The starting design was a nanobody set against a largely helical surface of an Hpt domain-containing protein from Sharpea, possibly a single domain of that protein. All structures and outcomes described here were computed, and none was checked by experiment. Residues are numbered sequentially along each chain, not by an antibody scheme.

Target sequence: MKREDCILHGINYDDGVHRVVDNEELYQHFLKIFPQDPSYYELVNALASKKAEEAFQAAHKLKGVAANLSLDALYKPVCILVEELRRHDLSHIDQSFPPVKKAYVDIVDFITHSS

Starting nanobody: QVQLVESGGGLVQAGGSLRLSCAASGNISGYKAMGWYRQTPGSQRELVATIVSLPGSSAGNTNYVDSVKGRFTISGDNAKNTVYLQMSSLKPEDTAVYYCNLVQLDYDTGGTYVYWGQGTQVTVSS

Structure prediction before any mutation:
């Protein structure tokens, strides 16, 4: 994966490399396994079942992964969703979830097709 | 926190084999990279091999420095939080202190945690 292409897809490449002690090859290996992380699908399933605590736990995991891998385009919308779910407030999901879905799908498609 | 203990180093003749092991104690959550670096006096630590994995997954992405490809194999035992480096066809230039390394991306805290073992000497005589 090229640095410039990562940036275009909302991946803060330089921050991500810095977080793994300036090891660019290691950072790229962490990015390559991100599509295997189950947190997004756990979130989708919990929201579909209206299980607020399970949705919170899944979204919190997804937020943590997005922060650690510097997936800024995903991190920002998932932060909003996490705070609503922390309160078990499902009344705004129709507005707060679509940006998370868009960012997740865009990043996963990029990573999967750049290997 | 996490502690790393290496074992398996020693003296071996060129062409010989050694198996290093590294056991991690403590809870490891989030994404992790475990592996081996080596260092000779006056040089920086050099990556030898790593496995990058998800929590609870045995499948991992392995990486090797070019000078050991085909001679060294990294493997893991997730049940024991242990990684192994099988070193074959050893050469005098493989002589170094080998350090186990863990890089943990903890999604609960958002922090990056780096751990090093004490190092184990590998000496390859000609």
């Amino acid at each position: 994966m090229k640095r410039e292409d990562c940036i275009l897809h909302g991946i803060n490449y330089d921050d991500g490399v810095h977080r793994v002690v300036d090891n660019e090859e290691l950072y790229q290996h962490f990015l390559k396994i991100f599509p295997q992380d189950p947190s997004y699908y756990e979130l989708v399933n919990a929201l579909a079942s209206k299980k607020a605590e399970e949705a919170f736990q899944a979204a919190h995991k997804l937020k943590g992964v997005a922060a650690n891998l510097s997936l800024d385009a995903l991190y920002k919308p998932v932060c909003i969703l996490v705070e609503e779910l922390r309160r078990h407030d499902l009344s705004h999901i129709d507005q707060s979830f679509p940006p998370v879905k868009k960012a997740y799908v865009d990043i996963v498609d990029f990573i999967t097709h750049s290997s | 926190q996490v502690q790393l203990v290496e074992s398996g180093g020693g003296l071996v003749q060129a062409g010989g084999s050694l198996r290093l092991s590294c056991a991690a104690s403590g809870n490891i959550s989030g994404y992790k990279a475990m592996g081996w670096y080596r260092q000779t006096p006056g040089s920086q630590r050099e990556l030898v091999a790593t496995i990058v994995s998800l929590p609870g997954s045995s499948a991992g992405n392995t990486n090797y420095v070019d000078s050991v490809k085909g001679r060294f194999t990294i493997s893991g035992d997730n049940a024991k939080n242990t990684v192994y480096l099988q070193m074959s066809s050893l050469k005098p230039e493989d002589t170094a202190v080998y350090y186990c390394n863990l890089v943990q991306l903890d999604y609960d805290t958002g922090g990056t945690y780096v751990y090093w073992g004490q190092g184990t000497q590998v000496t390859v005589s000609s």

The binder's Y31 and A33 in CDR1, V52 and L54 in CDR2, and V103 and L105 in CDR3 covered a mostly hydrophobic patch around the target's L26, F30 and I33. Y31 also hydrogen-bonded to target D37. CDR3 extended to either side, laying Y107 against target K61, G64 and V65 and forming hydrogen bonds to target N68 and R19. From the binder's framework, Y37, N61 and N63 hydrogen-bonded to the target's N23, H29 and E25, respectively. Each candidate carried one or two swaps in the binder and was compared with the running best, initially this design.

The first candidate was G111→W, at a CDR3 glycine that only grazed target N68. It ranked worse. The tryptophan found no lasting contact, and the hydrogen bond from binder N61 to target H29 disappeared. Glycine allows backbone angles that other residues resist, so the swap may have strained the loop without adding useful surface.

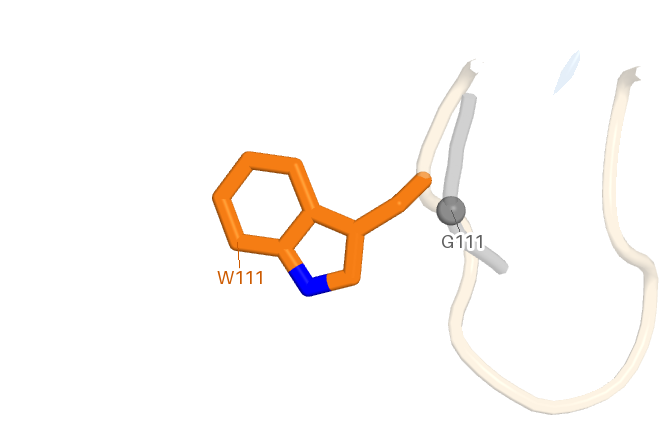
G111→W, with no target residue near enough to be drawn; in the close-ups, the old side chain is gray, the new one orange and target residues blue. These views use one predicted model apiece and draw its polar contacts as dashes; the text goes by what most predictions agree on, which may be fewer bonds.

L54→Q replaced a CDR2 leucine that lay against the target's I33, Q36 and D37. The calculation disfavored it. Glutamine kept only Q36, and although binder V114 settled against target V21, binder N61 and N63 lost contacts with target H29. A polar amide was probably a poorer cover for the target's isoleucine than leucine had been.

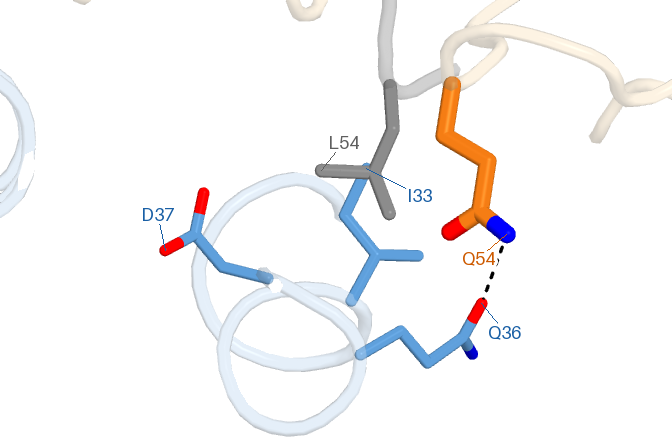
L54→Q beside target I33, Q36 and D37.

Y107→K + V114→A altered two CDR3 residues: the tyrosine resting on target K61, G64 and V65, and a valine at the fringe of target V21. This candidate scored far below the running best, and the model could not place it reliably. Lysine lacks a flat ring and would bring positive charge near target K61, but the two swaps could not be judged separately.

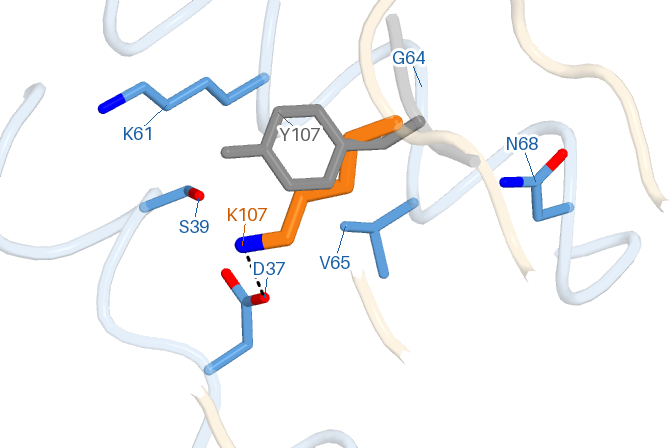
Y107→K among target residues including K61, G64, V65 and N68.

In A33→R + V103→P, both original residues touched target L26, and the CDR1 alanine also met target F30. The pair was predicted to be strongly deleterious, leaving no dependable binding geometry. Arginine would push a long, charged chain into a hydrophobic patch, while proline would remove a backbone hydrogen-bond donor near the base of CDR3. Either could have been responsible.

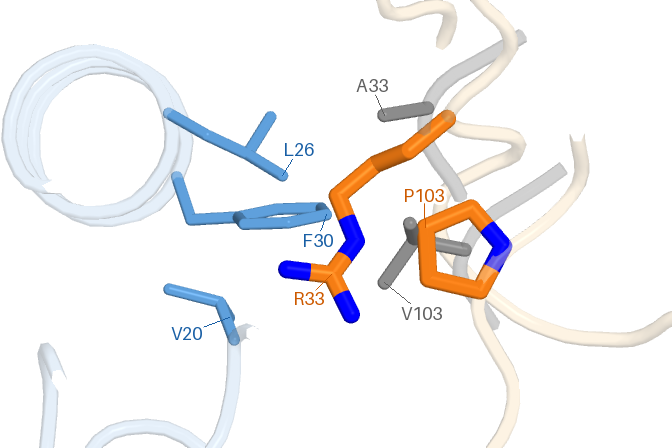
A33→R + V103→P, laid onto the earlier design's pose, with target V20, L26 and F30.

D108→G removed a CDR3 side chain that made only glancing contact with target H60. By the model, the candidate was less likely to bind. The glycine had no stable partner, though the backbone of binder G110 gained a hydrogen bond to target R19. The contacts did not explain the decline; added flexibility next to binder Y107 was one possibility.

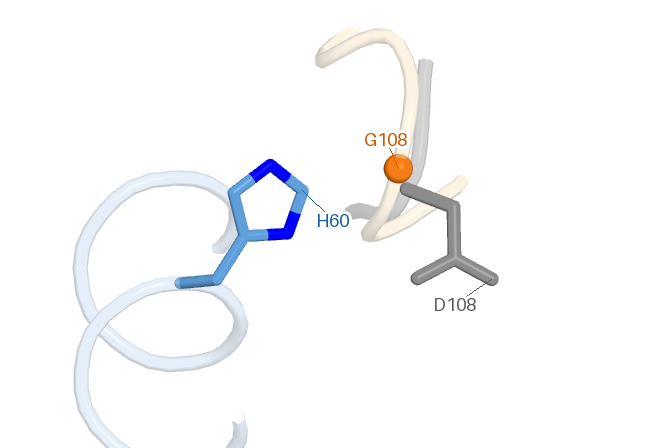
D108→G near target H60.

L54→Q + Y107→E revisited the leucine over target I33, Q36 and D37 together with the tyrosine over target K61, G64 and V65. It ranked far worse, and no trustworthy pose emerged. Since L54→Q alone had cost less, the extra loss pointed to the glutamate, by itself or in combination. Any attraction to target K61 apparently could not make up for the missing ring.

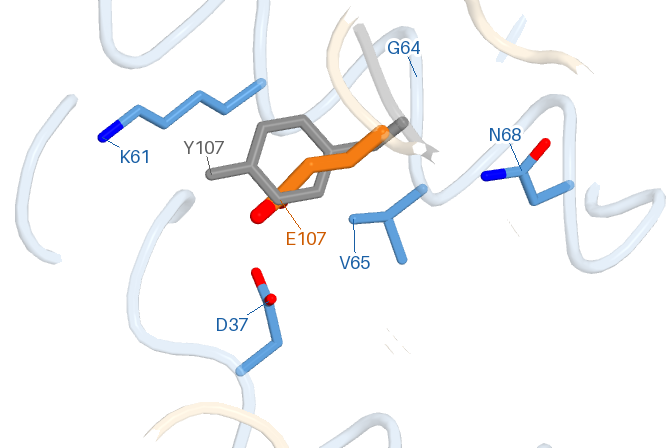
Y107→E among target D37, K61, G64, V65 and N68.

V52→L lengthened a CDR2 side chain nestled against the target's H29, F30 and I33. The candidate scored below the running best, and its position on the target became uncertain. Both residues are hydrophobic, so shape was the likelier cause: compact valine may have fitted a space in which leucine was crowded.

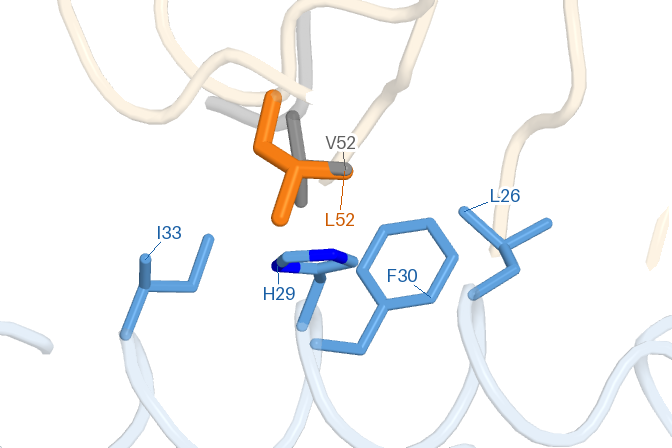
V52→L, laid onto the earlier design's pose, with target L26, H29, F30 and I33.

G110→Q added a side chain at a CDR3 position that had only brushed target R19 and N68. The calculation favored it, and it became the running best. The glutamine lay against target A67 while its backbone hydrogen-bonded to target R19. The bonds from binder N61 to target H29 and from binder N63 to target E25 were lost, but the new support on both sides of the loop seemed to outweigh them.

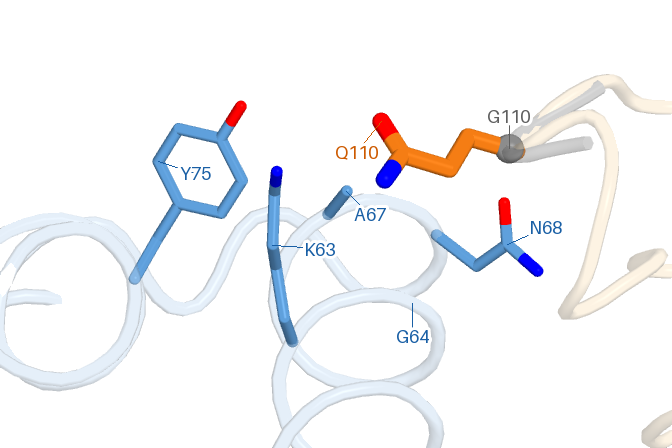
G110→Q with target K63, G64, A67, N68 and Y75.

Building on Q110, L105→V + T112→R changed two CDR3 contacts. The leucine touched target F30 and N68, with a backbone hydrogen bond to N68, and the threonine lay along target R19 and bonded to its backbone. The result ranked far worse, with no credible placement. Valine might have fallen short of F30, and arginine would have traded threonine's hydroxyl for a like charge beside R19. Their separate costs remained unknown.

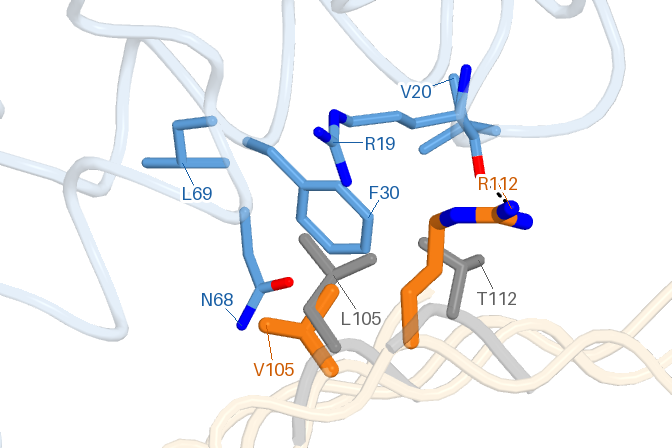
L105→V + T112→R with target R19, V20, F30, N68 and L69.

A33→Y put an aromatic ring in place of the CDR1 alanine facing target L26 and F30. The model judged it much less likely to bind and settled on no clear pose. Together with the earlier arginine-containing candidate, this suggested that the position had little room, even for a ring that might otherwise suit a hydrophobic patch.

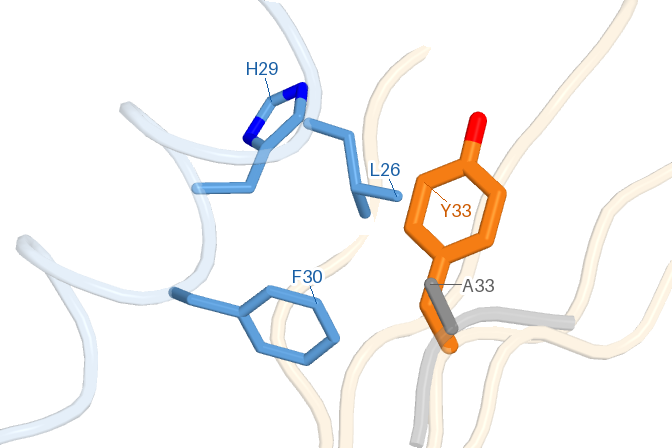
A33→Y facing target L26, H29 and F30.

Y107→H exchanged the tyrosine, then touching target K61 and V65, for a smaller ring. It was predicted to be deleterious. Histidine rested on target G64 and V65 but no longer reached K61. Binder N63 switched its hydrogen bond from target H29 to E25, binder V103 left target F30, and binder L105 lost its backbone bond to target N68. The smaller, more polar ring probably covered this helix less well.

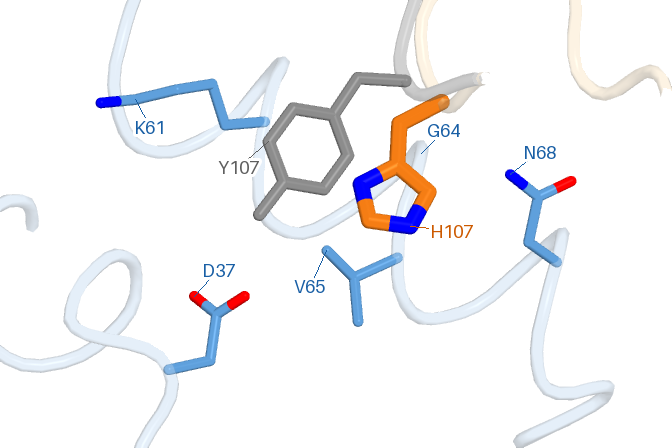
Y107→H among target D37, K61, G64, V65 and N68.

D106→N neutralized a CDR3 residue whose backbone hydrogen-bonded to target N68. This candidate ranked worse. The backbone bond survived, but binder N63 lost its bond to target H29 and binder V103 again drew away from target F30. Nothing at the swapped site explained the result, although the aspartate may have helped to shape the loop.

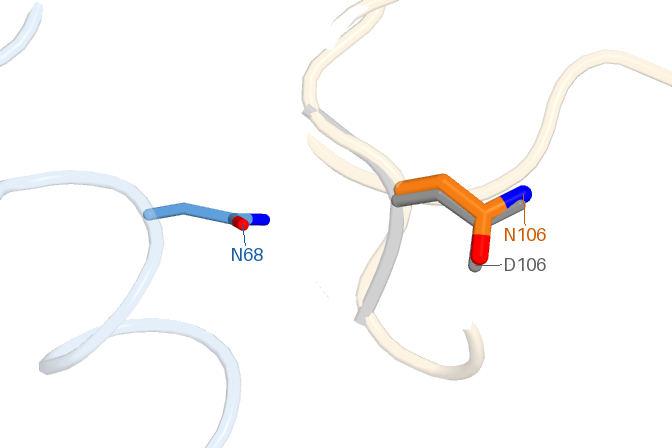
D106→N beside target N68.

K32→N + S57→T involved a CDR1 lysine that skimmed target F30 and a CDR2 serine with no consistent contact. The pair scored above the running best and replaced it. Asparagine still only skimmed F30, and threonine lightly touched target Q36 and P38. Binder A59 came to rest on target Q36 and binder N63 regained its bond to target E25, while binder Y37 lost target N23 and binder V52 and L54 lost target I33. The gain may have come from a small reseating of the loops, and neither swap could be credited alone.

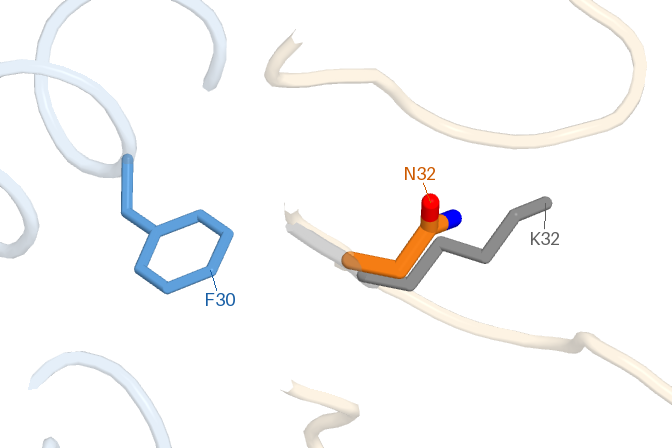
K32→N near target F30.

With N32, T57 and Q110 in place, D108→L returned to the aspartate at the edge of target H60. It was predicted to be beneficial and was carried forward. Leucine likewise made only faint contact with H60, while binder L54 recovered its contact with target I33. Because glycine had been disfavored here, losing the charge was probably not enough. A substantial nonpolar side chain may have steadied the loop, though the contacts offered little evidence.

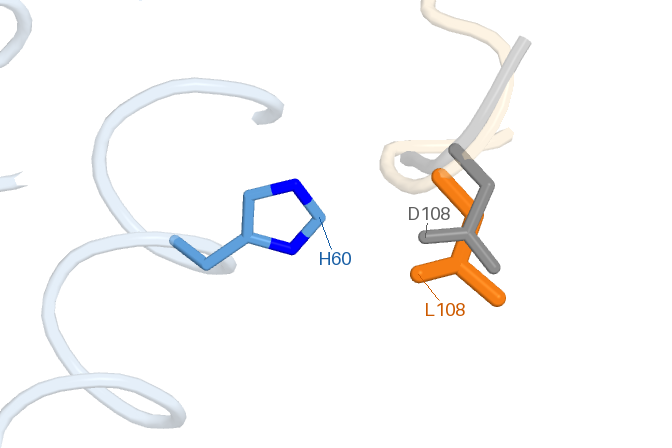
D108→L near target H60.

N32→W + Y107→D changed the asparagine bordering target F30 and the tyrosine lying on target K61 and G64. The calculation strongly disfavored the pair. Tryptophan gained no firmer hold on F30, and aspartate only grazed target G64, V65 and N68. Binder L54, N61 and V114 picked up contacts, but binder Y31 left target F34 and N61 lost its bond to target H29. The outcome matched the other losses of Y107, although the tryptophan may have contributed.

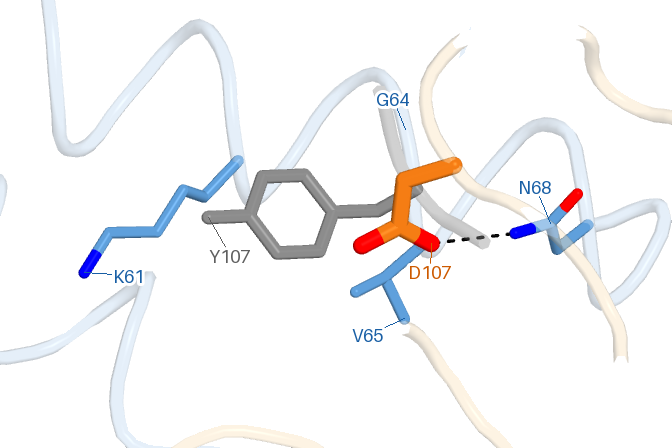
Y107→D with target K61, G64, V65 and N68.

V103→L extended the CDR3 valine that sat against target L26. The candidate was more likely to bind, by the model, and became the running best. Leucine touched target V20 and F30 as well as L26, and binder N63 hydrogen-bonded to target H29. The same substitution had been disfavored at binder position 52, but here the extra reach apparently filled open hydrophobic space.

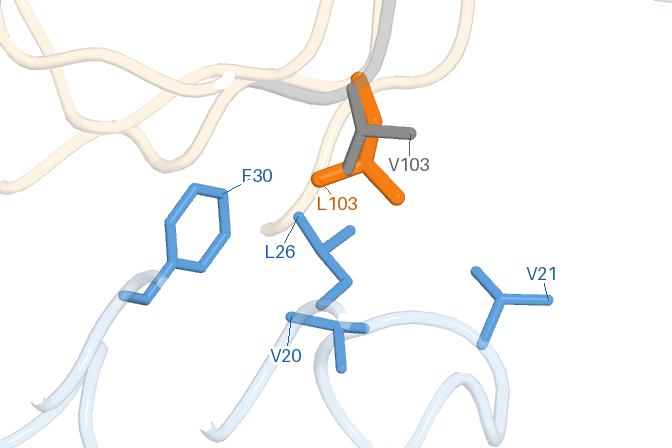
V103→L with target V20, V21, L26 and F30.

Q110→E placed a negative charge on the CDR3 residue that touched target A67 and bonded through its backbone to target R19. The swap was predicted to be neutral, so glutamine stayed. Glutamate preserved both contacts, which suggested that the length of the side chain and the path of the backbone mattered more than charge.

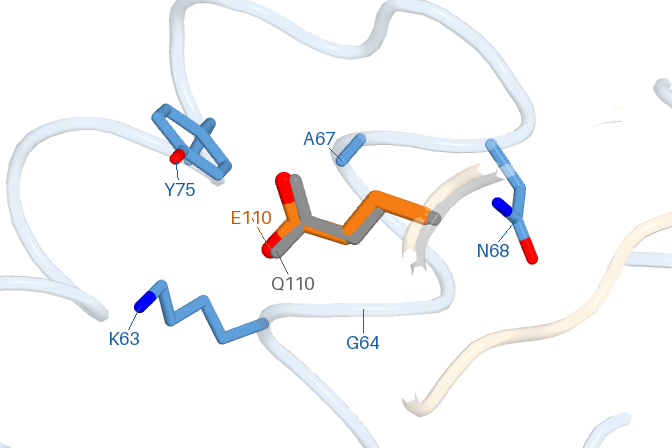
Q110→E with target K63, G64, A67, N68 and Y75.

The best design overall carried K32→N + S57→T + V103→L + D108→L + G110→Q. It ranked far better than the start, and its interface was predicted with confidence.

Final nanobody: QVQLVESGGGLVQAGGSLRLSCAASGNISGYNAMGWYRQTPGSQRELVATIVSLPGTSAGNTNYVDSVKGRFTISGDNAKNTVYLQMSSLKPEDTAVYYCNLLQLDYLTQGTYVYWGQGTQVTVSS

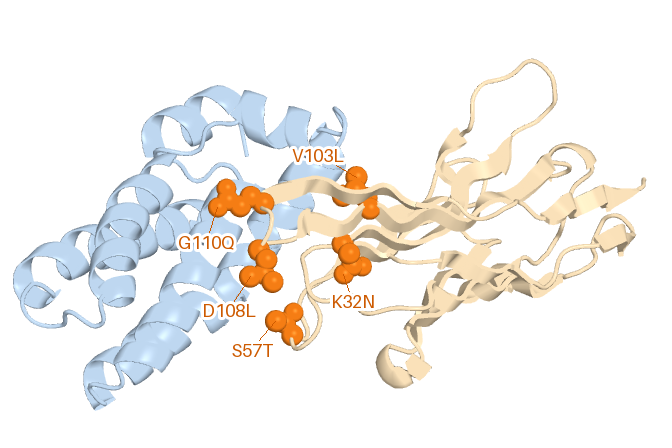
The final complex, with the target in pale blue, the binder in pale orange and the side chains that differ from the start as orange spheres.

For this target, the predictions favored a closely fitted hydrophobic cover over its V20, L26, F30 and I33. On the binder, that meant a small residue at 33, valine at 52 and leucines at 54, 103 and 105, though L105 was never changed alone. Binder Y31, never swapped, spanned target F30, I33, V65 and L69 and hydrogen-bonded to D37. A second patch around target K61 and G64 appeared to need the broad ring of binder Y107, since every candidate without it ranked worse.

Around this core, the calculation favored glutamine or glutamate at binder 110 against target A67, leucine at 108, aspartate at 106, glycine at 111, and N32 and T57 as a pair. Hydrogen bonds from binder Q110 and T112 to target R19, and from binder N61 and N63 to target H29, lined the edges. The changes to avoid, by these predictions, were added bulk at binder 33, 52 or 111, a polar replacement for L54, glycine at 108, and a charged or smaller residue in place of Y107.